# Case study: an antibody Fv against a DUF6193 family protein

The target was a DUF6193 family natural product biosynthesis protein, and the binder was an antibody Fv made of a heavy and a light variable domain. All structures and outcomes here were computed, not measured: the effect of each mutation was judged by comparing how a structure prediction model rated the interfaces. Residues are numbered sequentially along each chain as shown.

Target sequence: MRTRGEEWQVLLQRYALPQALDSRFTESLASLLPAAHQNPTFRSLYPVISMWSLTVTDADNFEDSTDTLPAIAAMDGVYTVLAWPHSEGTVLFQTTDPAEAVEFAAKRIEEQHAR

Starting antibody, the first parent sequence: VH: EVQLVESGGGLVQPGGSLRLSCAASGFTYDDNHYHWVRQAPGKGLEWVAYISDGGVVTSYADSVKGRFTISADTSKNTAYLQMNSLRAEDTAVYYCARWSFEPVEGLLVARAYWGQGTLVTVSS VL: DIQMTQSPSSLSASVGDRVTITCRASQSLGQILAWYQQKPGKAPKLLIYSDDYLQSGVPSRFSGSRSGTDFTLTISSLQPEDFATYYCQQVSLTYRFTFGQGTKVEIK

Predicted structure:
């Protein structure tokens, strides 16, 4: 099982590969992941990619997670912050700037942790 | 060699329960996204459930929500579908499918893999 | 949920014909569309991913396109092995993976 830091490096390397096509989400993830890794709140969390969404947890893996932290969906250069990736109709924020999406999601994570 | 093998199908009475398994082997990437897709005799494909890597996301078709539960055991490389409160309309061949994002010749590509299906019959 | 309306439900065609199958999404939610071929007694086969990305080993006579909420699978010159049922599948941002009803392509 990889550490949080190792998992970030695996994902950054995987999505830095050239895409076979204009994949609707893999190219957008390639822009999102570096922006998320530069953010201290995201970098300190365990990352998982659920197809087009970056999700994070405080646990060392999602199987042990009890948190409902926000996710960022990436498609066609549009980044959508969701309350949780399986939560239909709970769009919190949307932008074409990956750093802006990360900043919004990080602030929400920080608010949840302060509770 | 990549392989998905479904098991656990059979005959069950209405109101009964059944657990399907999807054993994965030969995968070199730890990107584990599973689907269950069913097909009633003579009918089209119906997506049933999805689970993402690490179990972070689960989702269900409206027709099965509250009755079926998808899960995965990464140590056994196996996905499951727990089916409760079964109805006659749940009769189908149940396929397991897996998507992965793999480097192929220096490019990141999506791949889809399917099992051959397991038959579930719900009948008095 | 987004509904996928696939048309036609069946068609008859001759070898060499151009065949067009359409899926329409009931709402525009930033979805990706996949296209599958299924032959009797077999698991479905992915033909096209991400609207127009042809999978490895799929003949170039298959192509996909999108216009708004309308998605099209085209077979430019139908071959004997192409007689099958074709399905579209929506891949939505909310993790819904709904199939269209299918289009059966039969020998005329």
């Amino acid at each position: 099982m990889r550490t949080r830091g190792e998992e970030w490096q695996v994902l950054l390397q995987r999505y830095a590969l050239p895409q076979a096509l204009d994949s609707r989400f893999t190219e957008s993830l390639a822009s999102l992941l570096p922006a998320a890794h530069q953010n201290p709140t995201f970098r300190s969390l365990y990352p998982v990619i659920s197809m087009w969404s970056l999700t994070v947890t405080d646990a060392d893996n999602f199987e042990d997670s009890t948190d409902t932290l926000p996710a960022i969906a990436a498609m066609d250069g549009v980044y959508t912050v969701l309350a949780w990736p399986h939560s239909e109709g709970t769009v919190l924020f949307q932008t074409t700037d990956p750093a802006e999406a990360v900043e919004f999601a990080a602030k929400r994570i920080e608010e949840q942790h302060a509770r | 060699e990549v392989q998905l093998v479904e098991s656990g199908g059979g005959l069950v009475q209405p109101g009964g329960s059944l657990r399907l398994s999807c054993a994965a082997s030969g995968f070199t990437y730890d990107d584990n996204h599973y689907h269950w897709v069913r097909q009633a005799p003579g009918k089209g494909l119906e997506w049933v459930a999805y689970i993402s890597d690490g179990g972070v996301v689960t989702s269900y078709a409206d027709s099965v929500k509250g009755r079926f539960t998808i899960s995965a055991d990464t140590s056994k490389n196996t996905a499951y579908l727990q089916m409760n409160s079964l109805r006659a309309e749940d009769t189908a061949v149940y396929y397991c499918a897996r998507w992965s994002f793999e480097p192929v010749e220096g490019l990141l590509v999506a791949r889809a893999y399917w099992g051959q299906g397991t038959l579930v019959t719900v009948s008095s | 949920d987004i509904q996928m309306t696939q048309s036609p439900s069946s068609l008859s065609a001759s070898v060499g014909d151009r065949v067009t199958i359409t899926c329409r999404a009931s709402q525009s939610l930033g979805q990706i569309l996949a296209w599958y071929q299924q032959k009797p007694g077999k698991a479905p086969k992915l033909l096209i991913y991400s609207d127009d990305y042809l999978q490895s080993g799929v003949p170039s006579r298959f192509s996909g396109s999108r216009s708004g909420t309308d998605f099209t699978l085209t077979i430019s010159s139908l071959q004997p092995e192409d007689f099958a049922t074709y399905y579209c599948q929506q891949v939505s941002l909310t993790y819904r993976f709904t199939f269209g009803q299918g289009t059966k392509v039969e020998i005329k």

## The light-chain loops and the edges of the heavy-chain loops

Step 1 joined light Ile32Tyr/Ser92Asp. Carrying both mutations, the antibody was predicted to attach to the target more firmly, and the pair entered the parent sequence. Ile32, in CDR-L1, had packed against target Arg24, Phe25 and Met75; Tyr32 kept only Phe25, an aromatic partner that may suit it. In CDR-L3, residue 92 grazed target Trp52 before and after. Several neighboring contacts with Met51 and Trp52 disappeared, so the contacts do not account for the gain, nor can it be divided between the two mutations.

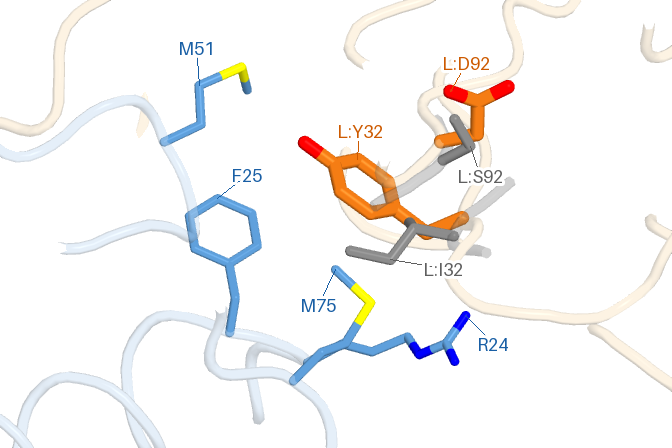
Light Ile32Tyr/Ser92Asp near target Arg24, Phe25, Met51 and Met75, with the old side chains in gray, the new ones in orange and the target residues in blue. Throughout, dashed lines are the polar contacts of just the one model drawn; only those that persist from model to model count as bonds in the text.

Step 2 joined heavy Pro103Ile/light Leu54Phe. Scoring of the pair against the target placed it far below the parent sequence, which was predicted to bind much better and was retained. Pro103, in CDR-H3, had packed on target Leu17, while Leu54, in CDR-L2, had only a glancing contact with target Leu21. The model found no dependable placement for the variant, so its new contacts cannot be read and neither mutation can be singled out.

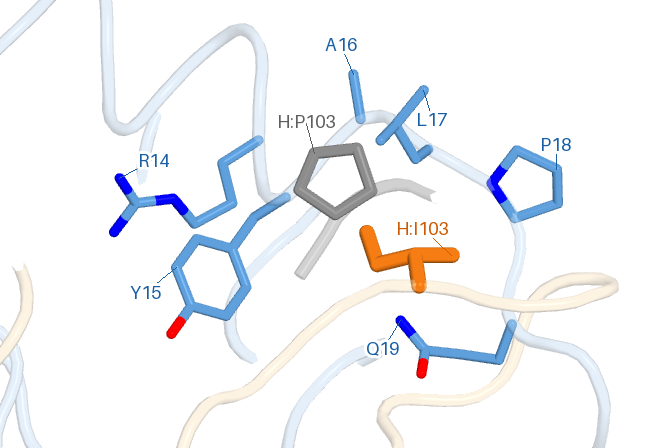
Heavy Pro103Ile, laid onto the pose of the earlier design, near target Leu17 and Pro18.

Step 3 joined heavy Ser52Pro/light Tyr32His. When the pair was modeled, the complex with the target was strongly destabilized by prediction, and the parent sequence stood. Ser52, in CDR-H2, had hydrogen-bonded to target Ser50 and packed on it; Tyr32 had packed on target Phe25. Proline's side chain has no polar group to replace serine's, which may have contributed. Again the model gave no trustworthy arrangement, so the two changes remain entangled.

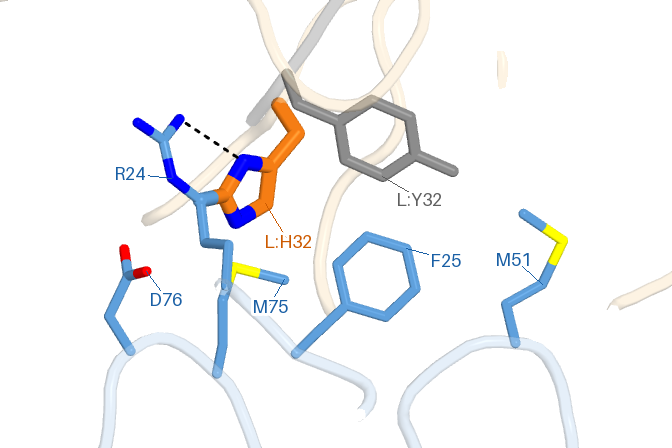
Light Tyr32His near target Arg24, Phe25 and Met75.

Step 4 joined light Leu93Tyr/Arg96Leu, both in CDR-L3. The altered antibody was predicted to attach to the target less firmly, and the parent sequence was kept. Leu93 had packed on target Trp52 and Met75. Tyr93 stayed on Trp52, with a hydrogen bond from its own backbone, but left Met75. Arg96 had no steady partner, and Leu96 merely brushed target Ser87. Tyrosine's bulk and polar hydroxyl may fit this greasy patch less well than leucine, though the pair was not separated.

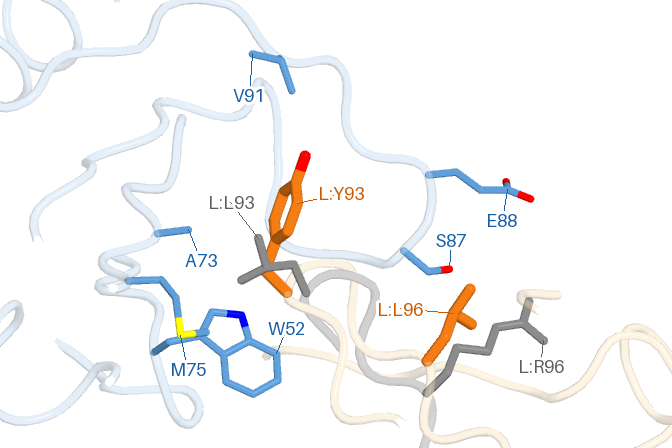
Light Leu93Tyr/Arg96Leu near target Trp52, Met75 and Ser87.

## The heavy-chain CDR-H1 and CDR-H2 loops

Step 5 joined heavy His33Asp/Gly54Arg. Scoring of the pair against the target placed it above the parent sequence, a predicted improvement, and both mutations were carried forward. In CDR-H1, His33 had packed on target Ser50, whereas Asp33 only skimmed target Met51. In CDR-H2, Gly54 had lain near target Phe62 and Glu63; Arg54 formed a salt bridge with target Glu7 and packed on Tyr46, despite sitting close to the like-charged Arg2. The new pairing of opposite charges is a plausible source of the gain, but the step did not isolate it.

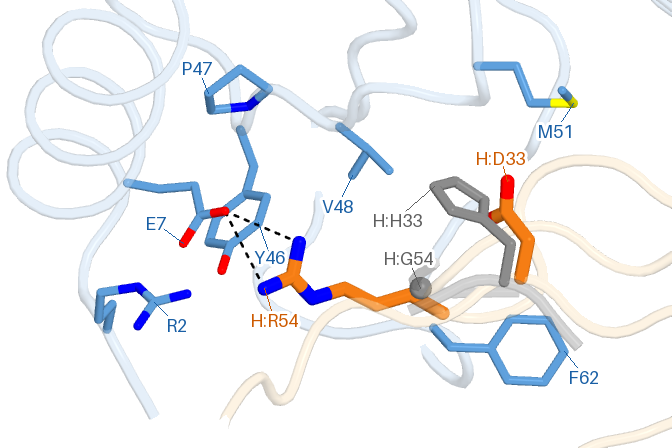
Heavy His33Asp/Gly54Arg near target Arg2, Glu7, Tyr46 and Met51.

Step 6 joined heavy Gly55Pro/Ser59Ala, both in CDR-H2. When they were modeled, the complex with the target was predicted to be greatly destabilized, and the parent sequence remained. Neither original residue had a steady target contact. Pro55 gained packing on target Phe62, and Ala59 gained nothing. The whole antibody shifted, and heavy Trp99 lost Met51 while light Tyr53 lost Ala20. Proline is far more rigid than glycine, which may have disturbed the loop.

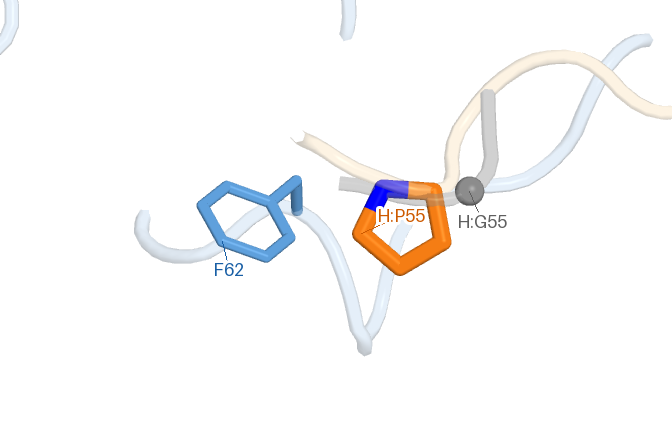
Heavy Gly55Pro near target Phe62.

## Where both chains meet the target's center

Step 7 joined heavy Val109Ile/light Ser50Arg. The resulting antibody was predicted to attach to the target less firmly, so the parent sequence was retained. In CDR-H3, residue 109 touched target Ala20 only lightly in either form. In CDR-L2, Ser50 had grazed target Asp22 and Arg24; Arg50 made a salt bridge with target Asp76 and packed on Arg24 and Phe25. It also brought a second positive charge up to Arg24, a likely cost that may have offset the salt bridge.

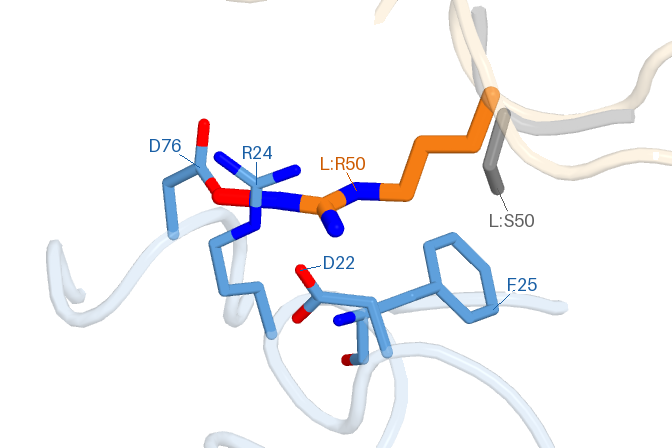
Light Ser50Arg near target Asp22, Arg24, Phe25 and Asp76.

Step 8 joined heavy Tyr50Ile/light Tyr95Gln. Scoring of the pair against the target placed it far below the parent sequence, a large predicted loss, and it was not adopted. In CDR-H2, Tyr50 had packed on target Met51, which Ile50 scarcely reached. In CDR-L3, Tyr95 had hydrogen-bonded to the backbone of target Ser50 and to Ser53, while packing on Ser50, Trp52 and Ser87. Gln95 kept the hydrogen bonds but packed only on Ser50. Loss of aromatic surface at both positions may explain the result, without showing which mattered more.

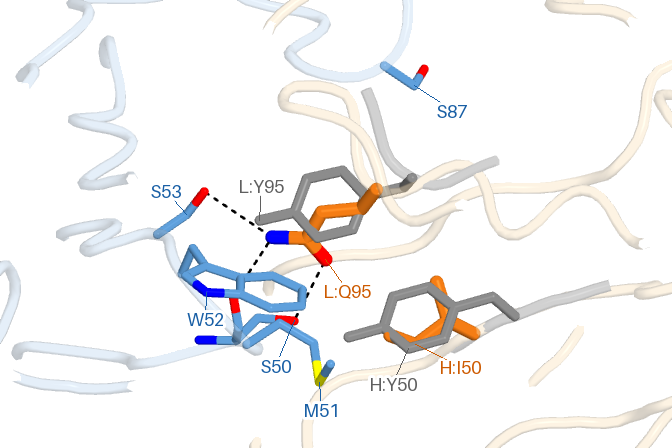
Heavy Tyr50Ile and light Tyr95Gln near target Ser50, Met51, Trp52 and Ser53.

Step 9 made light Leu93Pro alone. When it was modeled, the complex with the target was destabilized by prediction, and Leu93 stayed in the parent sequence. Leu93 had packed on target Trp52 and Ala73. Pro93 kept the backbone hydrogen bond to Trp52 but packed on Met75 instead. Its smaller side chain probably covered Trp52 less well.

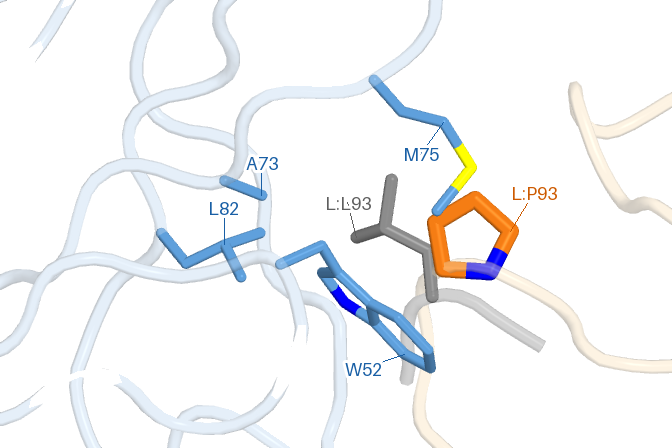
Light Leu93Pro near target Trp52, Ala73 and Met75.

Step 10 made heavy Asp33Phe alone. The mutant was predicted to attach to the target far less firmly, and the parent sequence held. Asp33 had barely met target Met51, while Phe33 packed on both Ser50 and Met51. Heavy Lys65 also gained a salt bridge with target Glu88, yet heavy Trp99 lost its packing on Met51. The bulky phenylalanine may have displaced Trp99; more contact at one position did not mean a better interface.

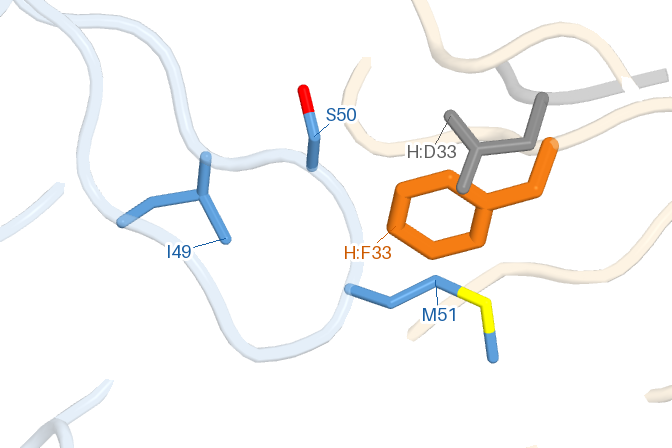
Heavy Asp33Phe near target Ser50 and Met51.

Step 11 made heavy Leu107Tyr alone. Scoring of the mutation against the target placed it about level with the parent sequence, so no real change in binding was predicted and leucine was kept. Leu107, in CDR-H3, had packed on target Pro18 and Ala20; Tyr107 held only Pro18. A new backbone hydrogen bond from heavy Thr58 to target Ser87 may have helped to balance that loss.

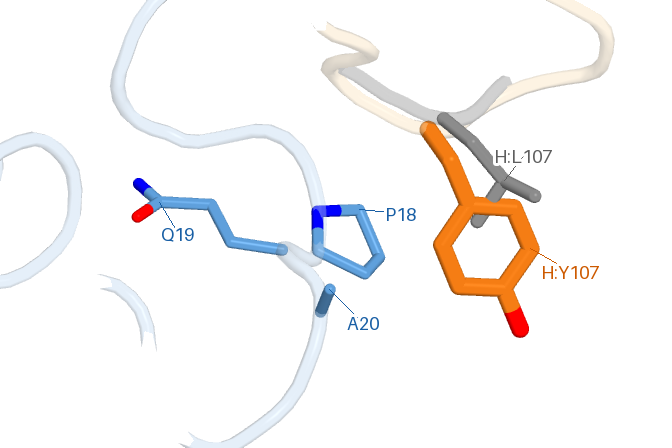
Heavy Leu107Tyr near target Pro18 and Ala20.

## Charged, aromatic and polar contacts around the rim

Step 12 joined heavy Asp31Ser/light Phe97Tyr. When the pair was modeled, the complex with the target was predicted to be destabilized, and the parent sequence was unchanged. In CDR-H1, Asp31 had formed a salt bridge with target Arg14, and uncharged Ser31 could not. In CDR-L3, Phe97 had packed on target Met51 and Trp52, but Tyr97 only brushed Met51. Either loss could have contributed.

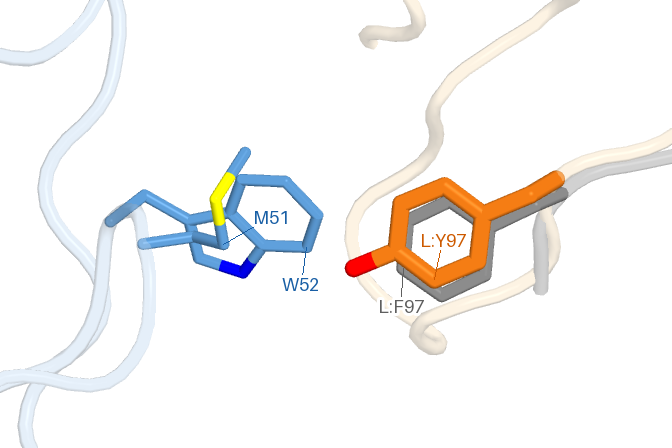
Light Phe97Tyr near target Met51 and Trp52.

Step 13 joined heavy Ser52Phe/Gly55Ala. The variant was predicted to attach to the target much less firmly, leaving the parent sequence in place. Phe52 packed on target Val48, Ile49 and Ser50 but gave up serine's hydrogen bond to Ser50. Ala55 just touched Phe62. Elsewhere, heavy Tyr50 left Met51 and heavy Pro103 left Leu17. Phenylalanine's size may have pushed these neighbors away, although Gly55Ala could also have played a part.

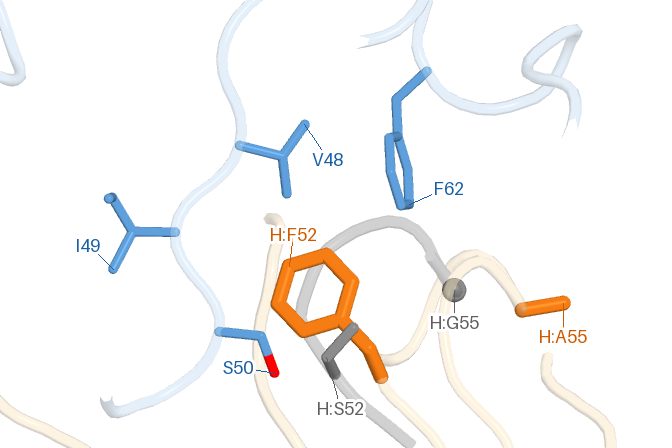
Heavy Ser52Phe/Gly55Ala near target Val48, Ile49, Ser50 and Phe62.

Step 14 joined heavy Tyr50Met/light Gly30Gln. Scoring of the pair against the target placed it below the parent sequence, which was predicted to bind better and was kept. Tyr50 had packed on target Met51; Met50 only grazed Ser50. In CDR-L1, Gln30 packed on target Met75, which Gly30 had hardly contacted. Heavy Ser52 lost both its hydrogen bond and its packing on Ser50. The missing aromatic ring at position 50 is one possible cause.

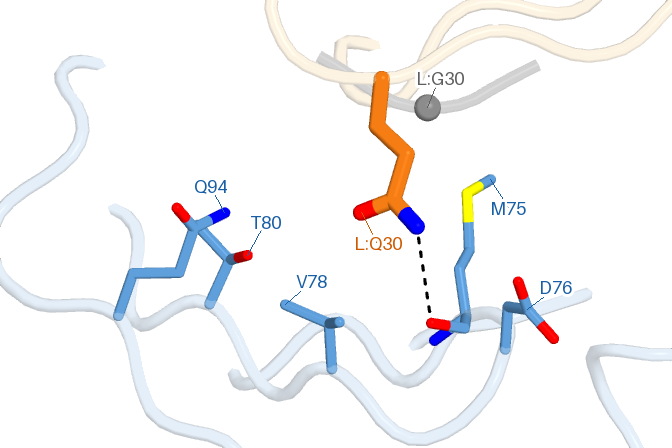
Light Gly30Gln near target Met75.

Step 15 made light Thr94Arg alone. When it was modeled, the complex with the target was stabilized by prediction, and the mutation joined the parent sequence. Thr94, in CDR-L3, had lightly touched target Ser87 and Gly89. The side chain of Arg94 hydrogen-bonded to the backbone of Gly89, probably helped by its greater length. Heavy Thr58 also gained a backbone hydrogen bond to Ser87, and heavy Lys65 a salt bridge with Glu88.

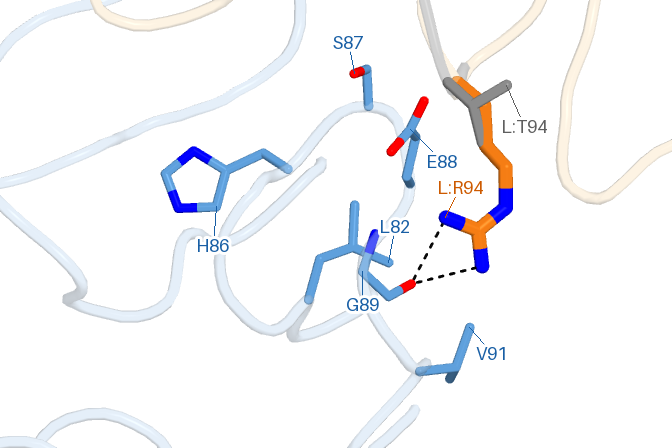
Light Thr94Arg near target Ser87, Glu88 and Gly89.

The product of step 15 was the best design overall, and was predicted to bind far better than the starting antibody. It carried heavy His33Asp/Gly54Arg and light Ile32Tyr/Ser92Asp/Thr94Arg.

Final antibody: VH: EVQLVESGGGLVQPGGSLRLSCAASGFTYDDNDYHWVRQAPGKGLEWVAYISDRGVVTSYADSVKGRFTISADTSKNTAYLQMNSLRAEDTAVYYCARWSFEPVEGLLVARAYWGQGTLVTVSS VL: DIQMTQSPSSLSASVGDRVTITCRASQSLGQYLAWYQQKPGKAPKLLIYSDDYLQSGVPSRFSGSRSGTDFTLTISSLQPEDFATYYCQQVDLRYRFTFGQGTKVEIK

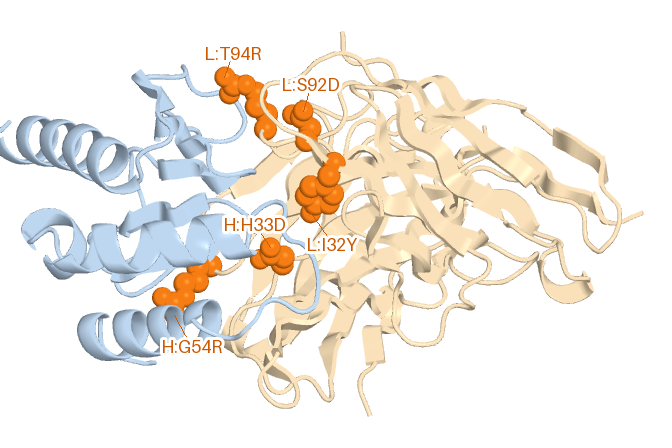
The whole final complex, with the target in pale blue, the antibody in pale orange and the side chains that differ from the start as orange spheres.

## What this target wants from a binder

The predictions favored an aromatic and hydrophobic center facing target Met51 and Trp52. Heavy Tyr50 was best left as tyrosine, since isoleucine and methionine both accompanied losses, and light Tyr95 and Phe97 also appeared worth keeping, though all of these were tested only in pairs. Light position 93 favored leucine: proline alone was worse, and tyrosine was worse in a pair.

Heavy position 52 favored a small, polar serine that could hydrogen-bond to target Ser50. Heavy position 33 had no room for phenylalanine, and Gly55 was best left alone, as proline and alanine both came with large losses, again in pairs. Heavy position 107 was more forgiving, accepting leucine or tyrosine on Pro18.

Around this center, charge had to match its surroundings. Arginine looked suitable at heavy position 54, near target Glu7, and at light position 94, where it reached the backbone of Gly89; only the second was tested alone. Arginine at light position 50, close to target Arg24, looked unwise. The predictions therefore favored keeping the aromatic center, adding long polar or charged side chains at the rim where a partner waits, and avoiding bulk or rigidity in CDR-H2, even when it promises extra contacts.